Designing a minibinder against a pteridine pyrophosphokinase

How can a small helical protein grip a surface made largely of loops? This site on 2-amino-4-hydroxy-6-hydroxymethyldihydropteridine pyrophosphokinase from Rhodobacterales mixes proline and aromatic rings, which suit nonpolar partners, with charged side chains and backbone groups, which suit polar ones. All structures and effects on binding described here are computed, not measured.

Target: MPSGPSVQDREPVPARNPRDDAACTRDGAGPAAPVLALVALGANLPSSAGPPEATLRAALGALGTDNVACGPIRPSRLWRSPSWPPGGPDYVNAAAAFETLLSPDRLLGRLHALEAAFGRRREGRWTARSLDLDLLAWGDAIRPDPATAKAWRDLPPARQGREAPDGLVLPHPRLQDRAFVLLPLAEIAPSWRHPALGLTVSALLSALPAEALRDVRPLGPV

Starting binder: MPTIDDLLTPEQRAELVAHLREHHANGMTEDKLRRGARRYYAAQGLTAADYEIIVDALIADLRQ

Structure prediction before any mutation:
Amino acid sequence: MPSGPSVQDREPVPARNPRDDAACTRDGAGPAAPVLALVALGANLPSSAGPPEATLRAALGALGTDNVACGPIRPSRLWRSPSWPPGGPDYVNAAAAFETLLSPDRLLGRLHALEAAFGRRREGRWTARSLDLDLLAWGDAIRPDPATAKAWRDLPPARQGREAPDGLVLPHPRLQDRAFVLLPLAEIAPSWRHPALGLTVSALLSALPAEALRDVRPLGPV
Amino acid sequence: MPTIDDLLTPEQRAELVAHLREHHANGMTEDKLRRGARRYYAAQGLTAADYEIIVDALIADLRQ
Repeated sequence: MPSGPSVQDREPVPARNPRDDAACTRDGAGPAAPVLALVALGANLPSSAGPPEATLRAALGALGTDNVACGPIRPSRLWRSPSWPPGGPDYVNAAAAFETLLSPDRLLGRLHALEAAFGRRREGRWTARSLDLDLLAWGDAIRPDPATAKAWRDLPPARQGREAPDGLVLPHPRLQDRAFVLLPLAEIAPSWRHPALGLTVSALLSALPAEALRDVRPLGPV
Repeated sequence: MPTIDDLLTPEQRAELVAHLREHHANGMTEDKLRRGARRYYAAQGLTAADYEIIVDALIADLRQ
């Protein structure tokens, strides 16, 4: 008989421990009740935690201990996706879902701080960022407003690589296009509905052409 | 039908070609370069109509 998963991390240890239930960080500009946050993770360069796979596992662990979440972090598997131009390793991608009492701006600030922590080598020199964290969604929020969010979603491809919003755009303007976002996200939040597009993650994934999915492959269990 | 300028800026295009020339000089074939670009852009959500415009432009530049 398999020993099964360690199992009891699913037991509501937090549910039996009121301190754990109250452990997540609240800010004064945050929501009155927990809100679902969706985050994408990506890496293709080494970090202080090691190669990209180790970097994403360390980042997922750090999210769980950073008190951004009220309750458990739900990670996807790790996925491999193509890199370009040649000369580097493929990307490793994942998604995470959790409830939060942080405002979207505060949560984004925490994600940026985490990225910065992985951007340095042990030798203390400035390096290229080895971890990308994207806030994909914060409940059903559309930020900064529907017209501006739409303009970023509709940005021509040439401008997408050169322009970034100064502020927070929610949902993330590229999530509906990217197989390496939608595939991991579908494992953990298939029923989340894009508030502007009216489609679930499952429906968005089904709308991608087969060639978008062909070379995005799971690496195995998280 | 989009033009190359809708898909890559001239600066982006020139930077990519410089990288491709280095790899081609080190033995990476044009077929492998085309295949790598197709894999990447498809996963980004570009249609085949769009990314084939990119691929053809980059390979044409590489040949110059």

Each mutant is built from the running best, initially this 64-residue design, and compared with it. Replacements are always in the binder.

1. What does Y41F do in helix 2? Result: Predicted affinity falls sharply. Binder Tyr41 only grazes target Trp84, yet without its hydroxyl the binder cannot be placed reliably. That light contact does not explain the loss.

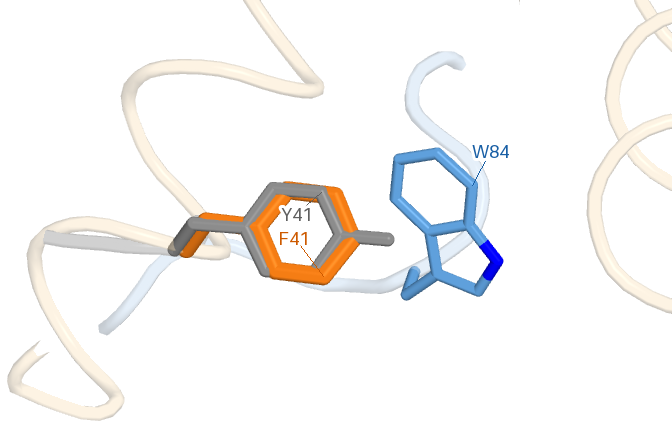
Y41F beside target Trp84, with the old side chain gray, the new one orange and the target's residues blue. Here and below, any dashes link polar atoms that lie close in one sampled model; a bond that most other predictions lack is treated as absent in the text.

2. How do D6F and L20F fare together? Result: Predicted binding is much weaker. Binder Asp6 makes a backbone hydrogen bond with target Ala158, while Leu20 in helix 1 rests against target Trp84 and Pro86. A phenyl ring may crowd those residues, but the mutant's placement is uncertain and either replacement could be responsible.

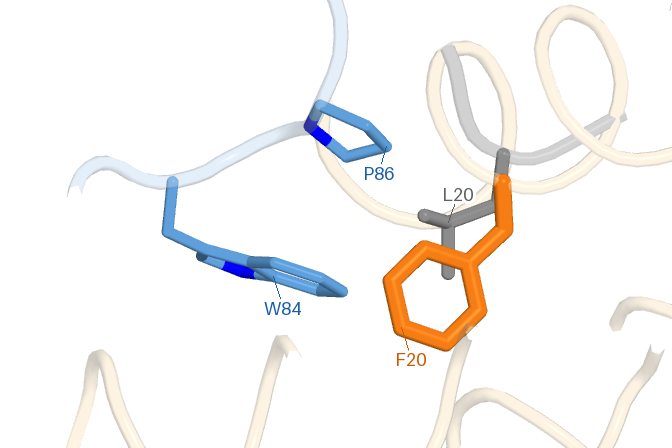
L20F overlaid on the earlier pose, near target Trp84 and Pro86.

3. What follows from L33S with Q44I, both in helix 2? Result: The pair is predicted to be highly deleterious, and no dependable pose emerges. Binder Leu33 brushes target Trp84 and Pro86, and binder Gln44 lies against target Phe180. Serine gives up nonpolar bulk and isoleucine trades an amide for a branched hydrocarbon; either might unsettle the helix.

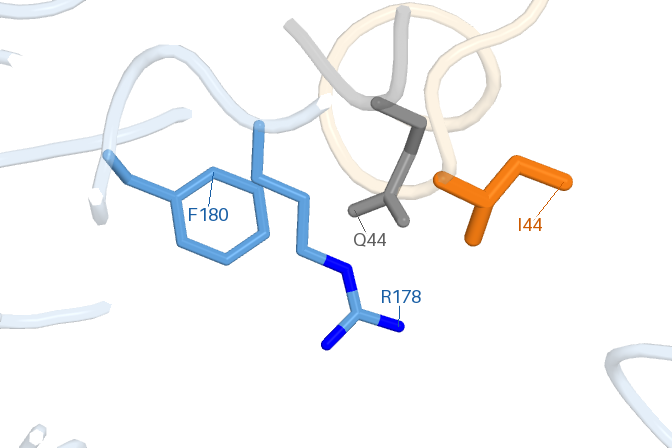
Q44I overlaid on the earlier pose, near target Arg178 and Phe180.

4. What about L16K with R35E? Result: Predicted affinity rises, and this mutant becomes the running best. In helix 1, Leu16 meets target Pro85, whereas Lys16 meets Trp84, perhaps laying its methylene chain along the indole. Binder Leu8 and Gln12 gain contacts with target Ala158, and Gln12 also bonds to the target's Arg159 backbone, while binder Asp6, Leu7 and Thr9 lose contacts. Position 35 has no steady partner before or after, but neither replacement can take sole credit.

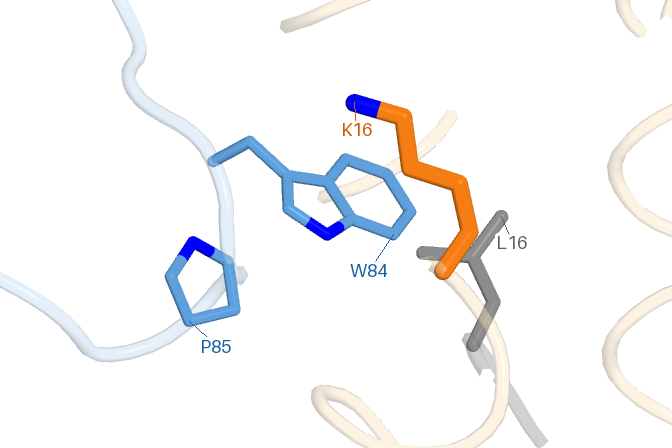
L16K with target Trp84 and Pro85.

5. How does helix 2 respond to A37L and Y40F? Result: The modelled interaction gets much weaker, with no trustworthy placement. Binder Ala37 sits against target Trp84, and binder Tyr40 spans target Pro82, Ser83 and Trp84. Leucine may be too large here, or the tyrosine hydroxyl may matter.

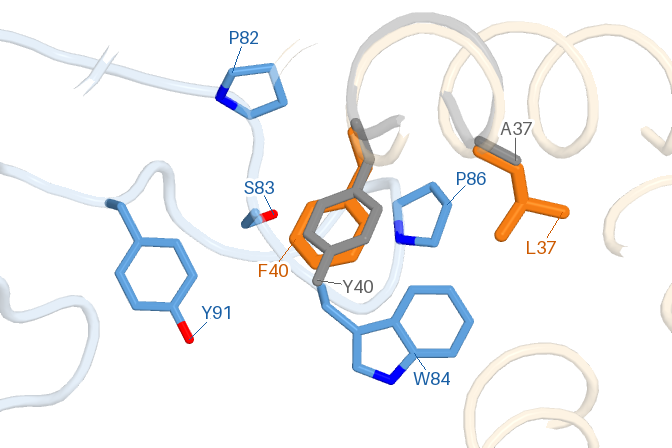
A37L and Y40F among target Pro82, Ser83, Trp84, Pro86 and Tyr91.

6. What happens with R39K and Y40N? Result: They are predicted to weaken binding greatly. Binder Arg39 touches target Pro82 and forms a salt bridge with Asp215. Lysine keeps the charge without the guanidinium group, and asparagine removes the ring of binder Tyr40. Both may cost packing, though the new geometry is unresolved.

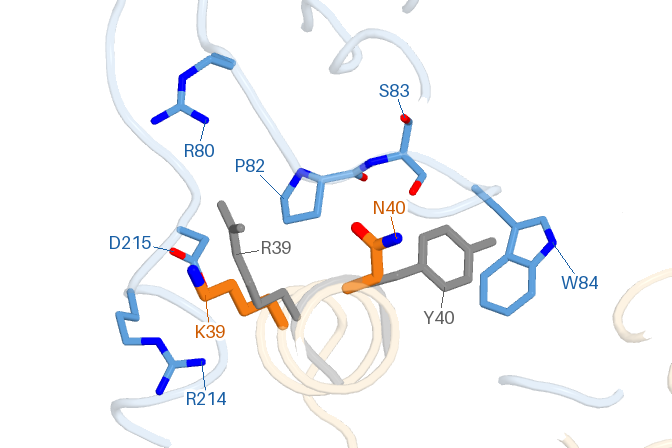
R39K and Y40N overlaid on the earlier pose, with target Arg80, Pro82, Ser83, Trp84, Arg214 and Asp215.

7. What is the effect of Y41H? Result: Predicted affinity falls steeply, leaving the pose in doubt. Binder Tyr41 now lies against target Trp84 and Ala158. Since neither histidine nor phenylalanine stands in for it, ring and hydroxyl together probably matter.

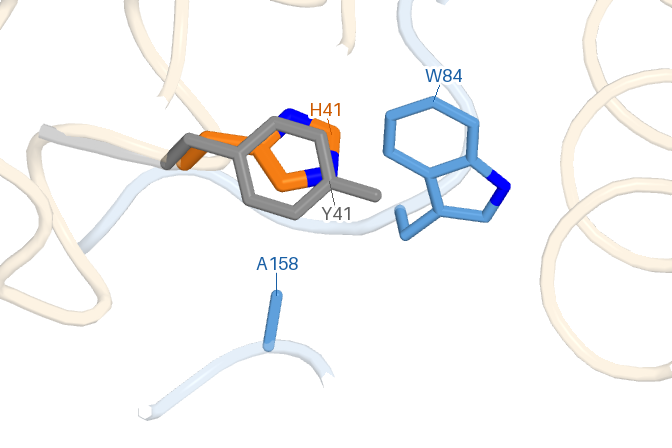
Y41H overlaid on the earlier pose, near target Trp84 and Ala158.

8. How does R39V fare alone? Result: Predicted binding is far weaker, and the binder finds no convincing position. Short, uncharged valine cannot reproduce arginine's salt bridge to target Asp215 and is a poorer helix former, which may account for the loss.

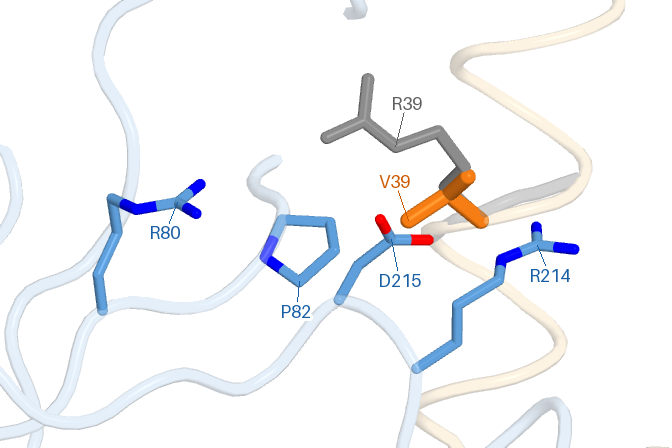
R39V overlaid on the earlier pose, with target Arg80, Pro82, Arg214 and Asp215.

9. What do K16N and H23E do in helix 1? Result: The combination is predicted to be strongly deleterious. Binder Lys16 leans on target Trp84, while binder His23 touches target Pro85 and Gly87 and hydrogen-bonds to the Pro86 backbone. Asparagine has less reach and charged glutamate cannot donate that bond, but without a reliable pose these remain possible causes.

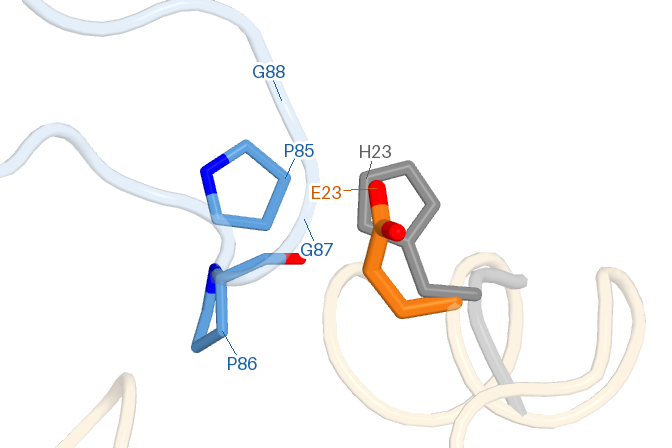
H23E overlaid on the earlier pose, along target Pro85, Pro86, Gly87 and Gly88.

10. What comes of L7W in the binder's opening loop? Result: The modelled interaction gets far weaker. Leu7 skims target Pro156, Ala158 and Arg159, whereas Trp7 settles against Pro157 and Ala158. Hydrogen bonds to target Gly161 and Arg162 appear, but binder Leu8 loses its packing and Gln12 its bonds to the target's Ala158 and Arg159 backbone. The large ring seems to gain contact at its neighbors' expense.

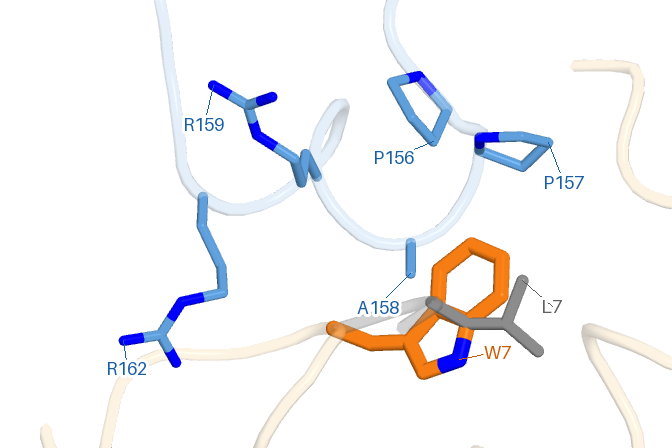
L7W with target Pro156, Pro157, Ala158, Arg159 and Arg162.

11. What if L8Q accompanies A37L? Result: Predicted affinity falls a long way, and the placement is unreliable. Glutamine puts a polar group where binder Leu8 meets target Ala158. A37L again appears in a large loss, consistent with crowding at target Trp84, though it is not isolated.

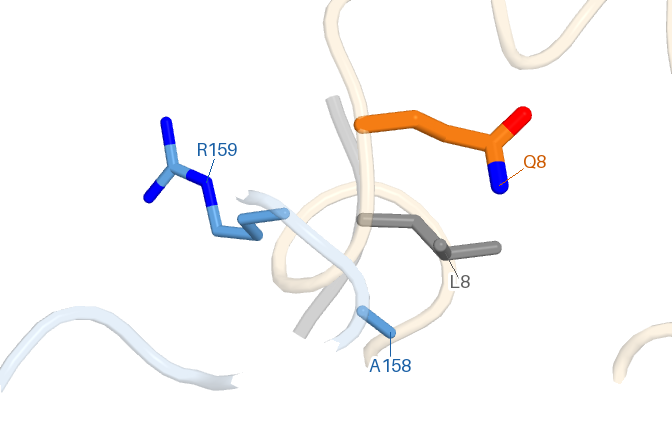
L8Q overlaid on the earlier pose, near target Ala158 and Arg159.

12. What does the charge reversal E35K do? Result: It is predicted to be roughly neutral and is not kept. Neither side chain at this helix 2 position steadily touches the target, which may explain the tolerance, although binder Gln12 and Leu46 lose contacts with target Ala158.

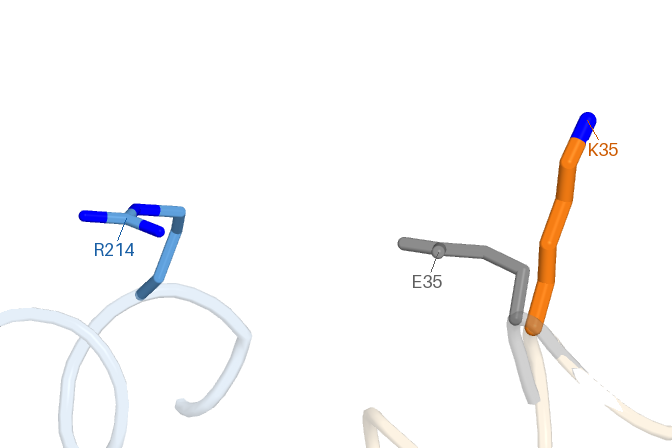
E35K with target Arg214.

13. How does H23Q fare? Result: It is predicted to strengthen binding and joins the running best. Binder Gln23 lies against target Pro85 and Pro86, giving up histidine's backbone hydrogen bond and its contact with target Gly87. A flexible, neutral side chain may fit the proline pair better.

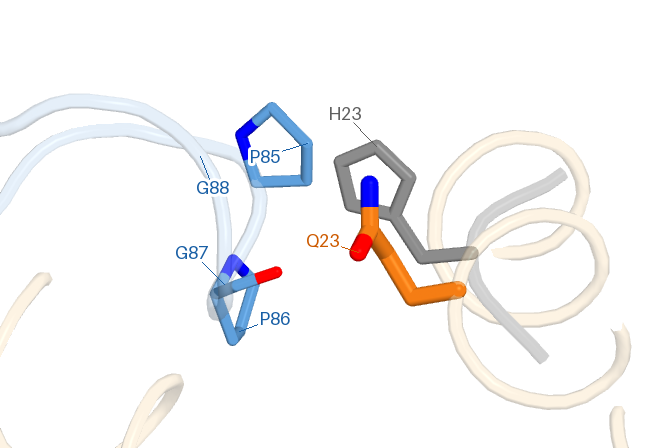
H23Q along target Pro85, Pro86, Gly87 and Gly88.

14. What follows from L20V with L58V? Result: Predicted binding is much weaker, with no credible pose. Binder Leu20 contacts target Trp84 and Pro86, and Leu58 reaches the same tryptophan from helix 3. Valine may fall short of these rings or destabilize either helix.

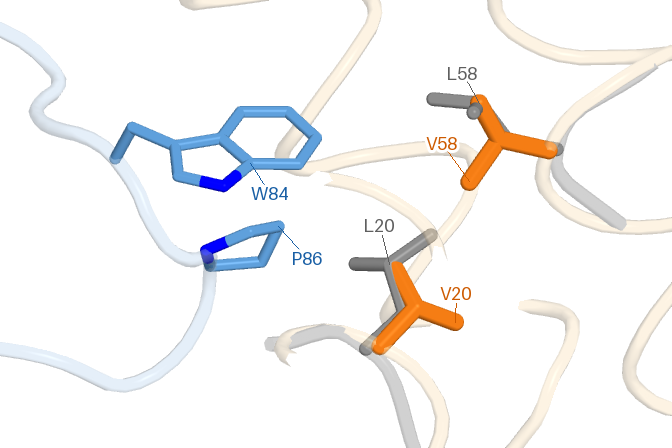
L20V and L58V overlaid on the earlier pose, near target Trp84 and Pro86.

15. How does the opening loop respond to L7I and L8K? Result: Predicted affinity falls heavily. Binder Leu7 now touches target Pro157 and shares a backbone hydrogen bond with Ala158, which binder Leu8 grazes. Altered branching or added charge might disturb the loop, but the mutant's position is uncertain.

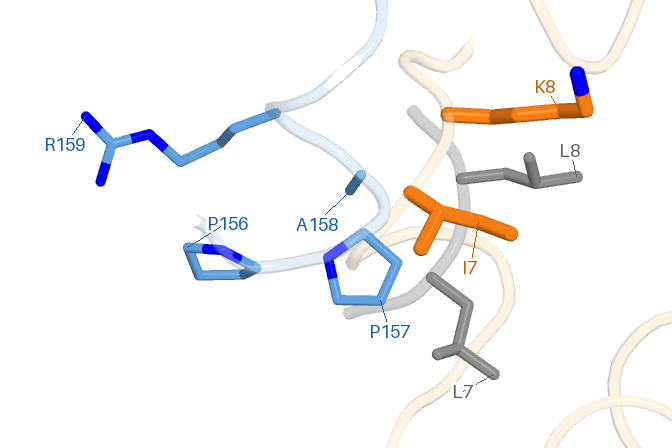
L7I and L8K overlaid on the earlier pose, with target Pro156, Pro157, Ala158 and Arg159.

16. What about L33A with Y40F? Result: This pair is predicted to weaken binding severely and yields no clear pose. Binder Leu33 scarcely reaches target Pro86, so it may mainly support the fold. Binder Tyr40 again loses its hydroxyl beside target Pro82 to Trp84, a suggestive repeat that falls short of proof.

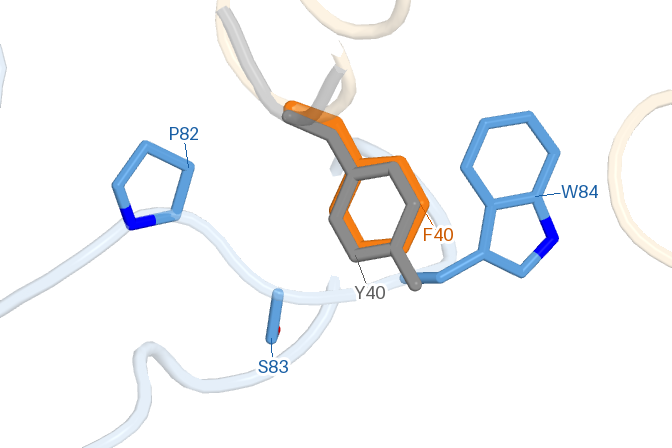
Y40F overlaid on the earlier pose, with target Pro82, Ser83 and Trp84.

17. What do the loop replacements D6V and G45R bring? Result: The modelled interaction gets much weaker. Binder Arg45 engages target Asp177, Ala207, Leu208 and Pro209, where glycine only brushes Asp177. However, binder Val6 lacks aspartate's backbone bond to target Ala158, the binder shifts, and its His19 and Leu20 leave target Trp84 and Pro86, respectively. The new contacts apparently do not repay the displacement.

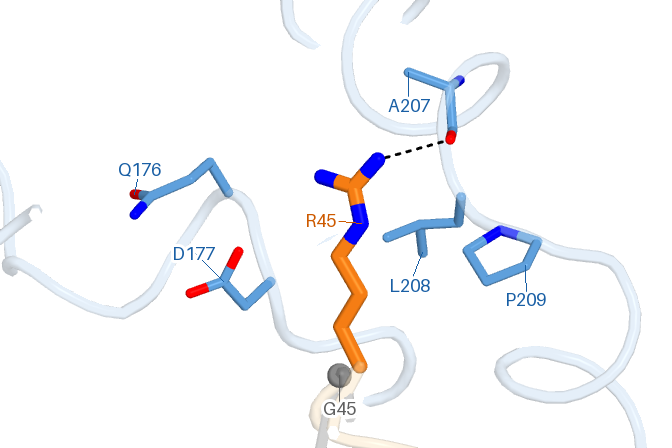
G45R with target Gln176, Asp177, Ala207, Leu208 and Pro209.

18. What happens with H19A and A48K? Result: The pair is predicted to be beneficial and is carried forward. In helix 1, Ala19 keeps the contact with target Pro85 but loses histidine's packing and hydrogen bond with Trp84. The backbone of binder Lys16 now bonds to that tryptophan, and binder Gln23 trades packing against target Pro86 for a bond to its backbone. Alanine may let the helix settle differently, though Lys48 in helix 3, which like Ala48 only grazes target Glu211, could contribute through charge.

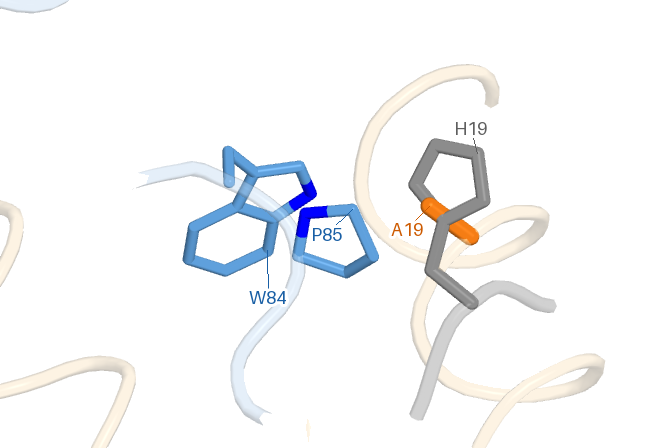
H19A with target Trp84 and Pro85.

The best design is mutant 18, carrying L16K, H19A, H23Q, R35E and A48K. Its predicted binding is far stronger than that of the start, and its interface is modelled with confidence.

Final binder: MPTIDDLLTPEQRAEKVAALREQHANGMTEDKLREGARRYYAAQGLTKADYEIIVDALIADLRQ

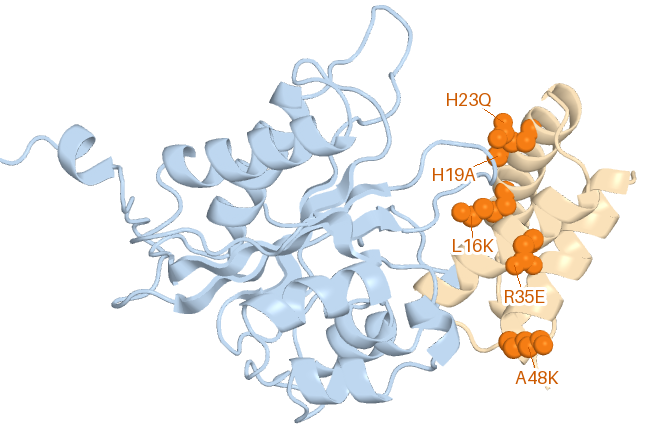
The final complex, with the target pale blue, the binder pale orange and side chains that differ from the start as orange spheres.

What does this target want from a binder? The predictions favor enclosing target Trp84 with the binder's Tyr40 and Tyr41 rings, Leu20 and Leu58, long Lys16 and small Ala37. Along the adjoining target prolines, they favor small Ala19 and neutral, polar Gln23, with Met28 alongside. Single replacements support binder Tyr41, Gln23 and Arg39 most directly, although in the final model Arg39 lies against target Pro82 and Asp215 without the salt bridge.

At the edges, binder Ala43 and Gln44 cover target Phe180, while nonpolar Leu8 and hydrogen-bonding Gln12 hold target Ala158 and Arg159. Binder position 35 accepts either charge. The predictions argue against trimming the tyrosines or leucines around the tryptophan, crowding it, or adding bulky loop residues whose new contacts displace existing ones.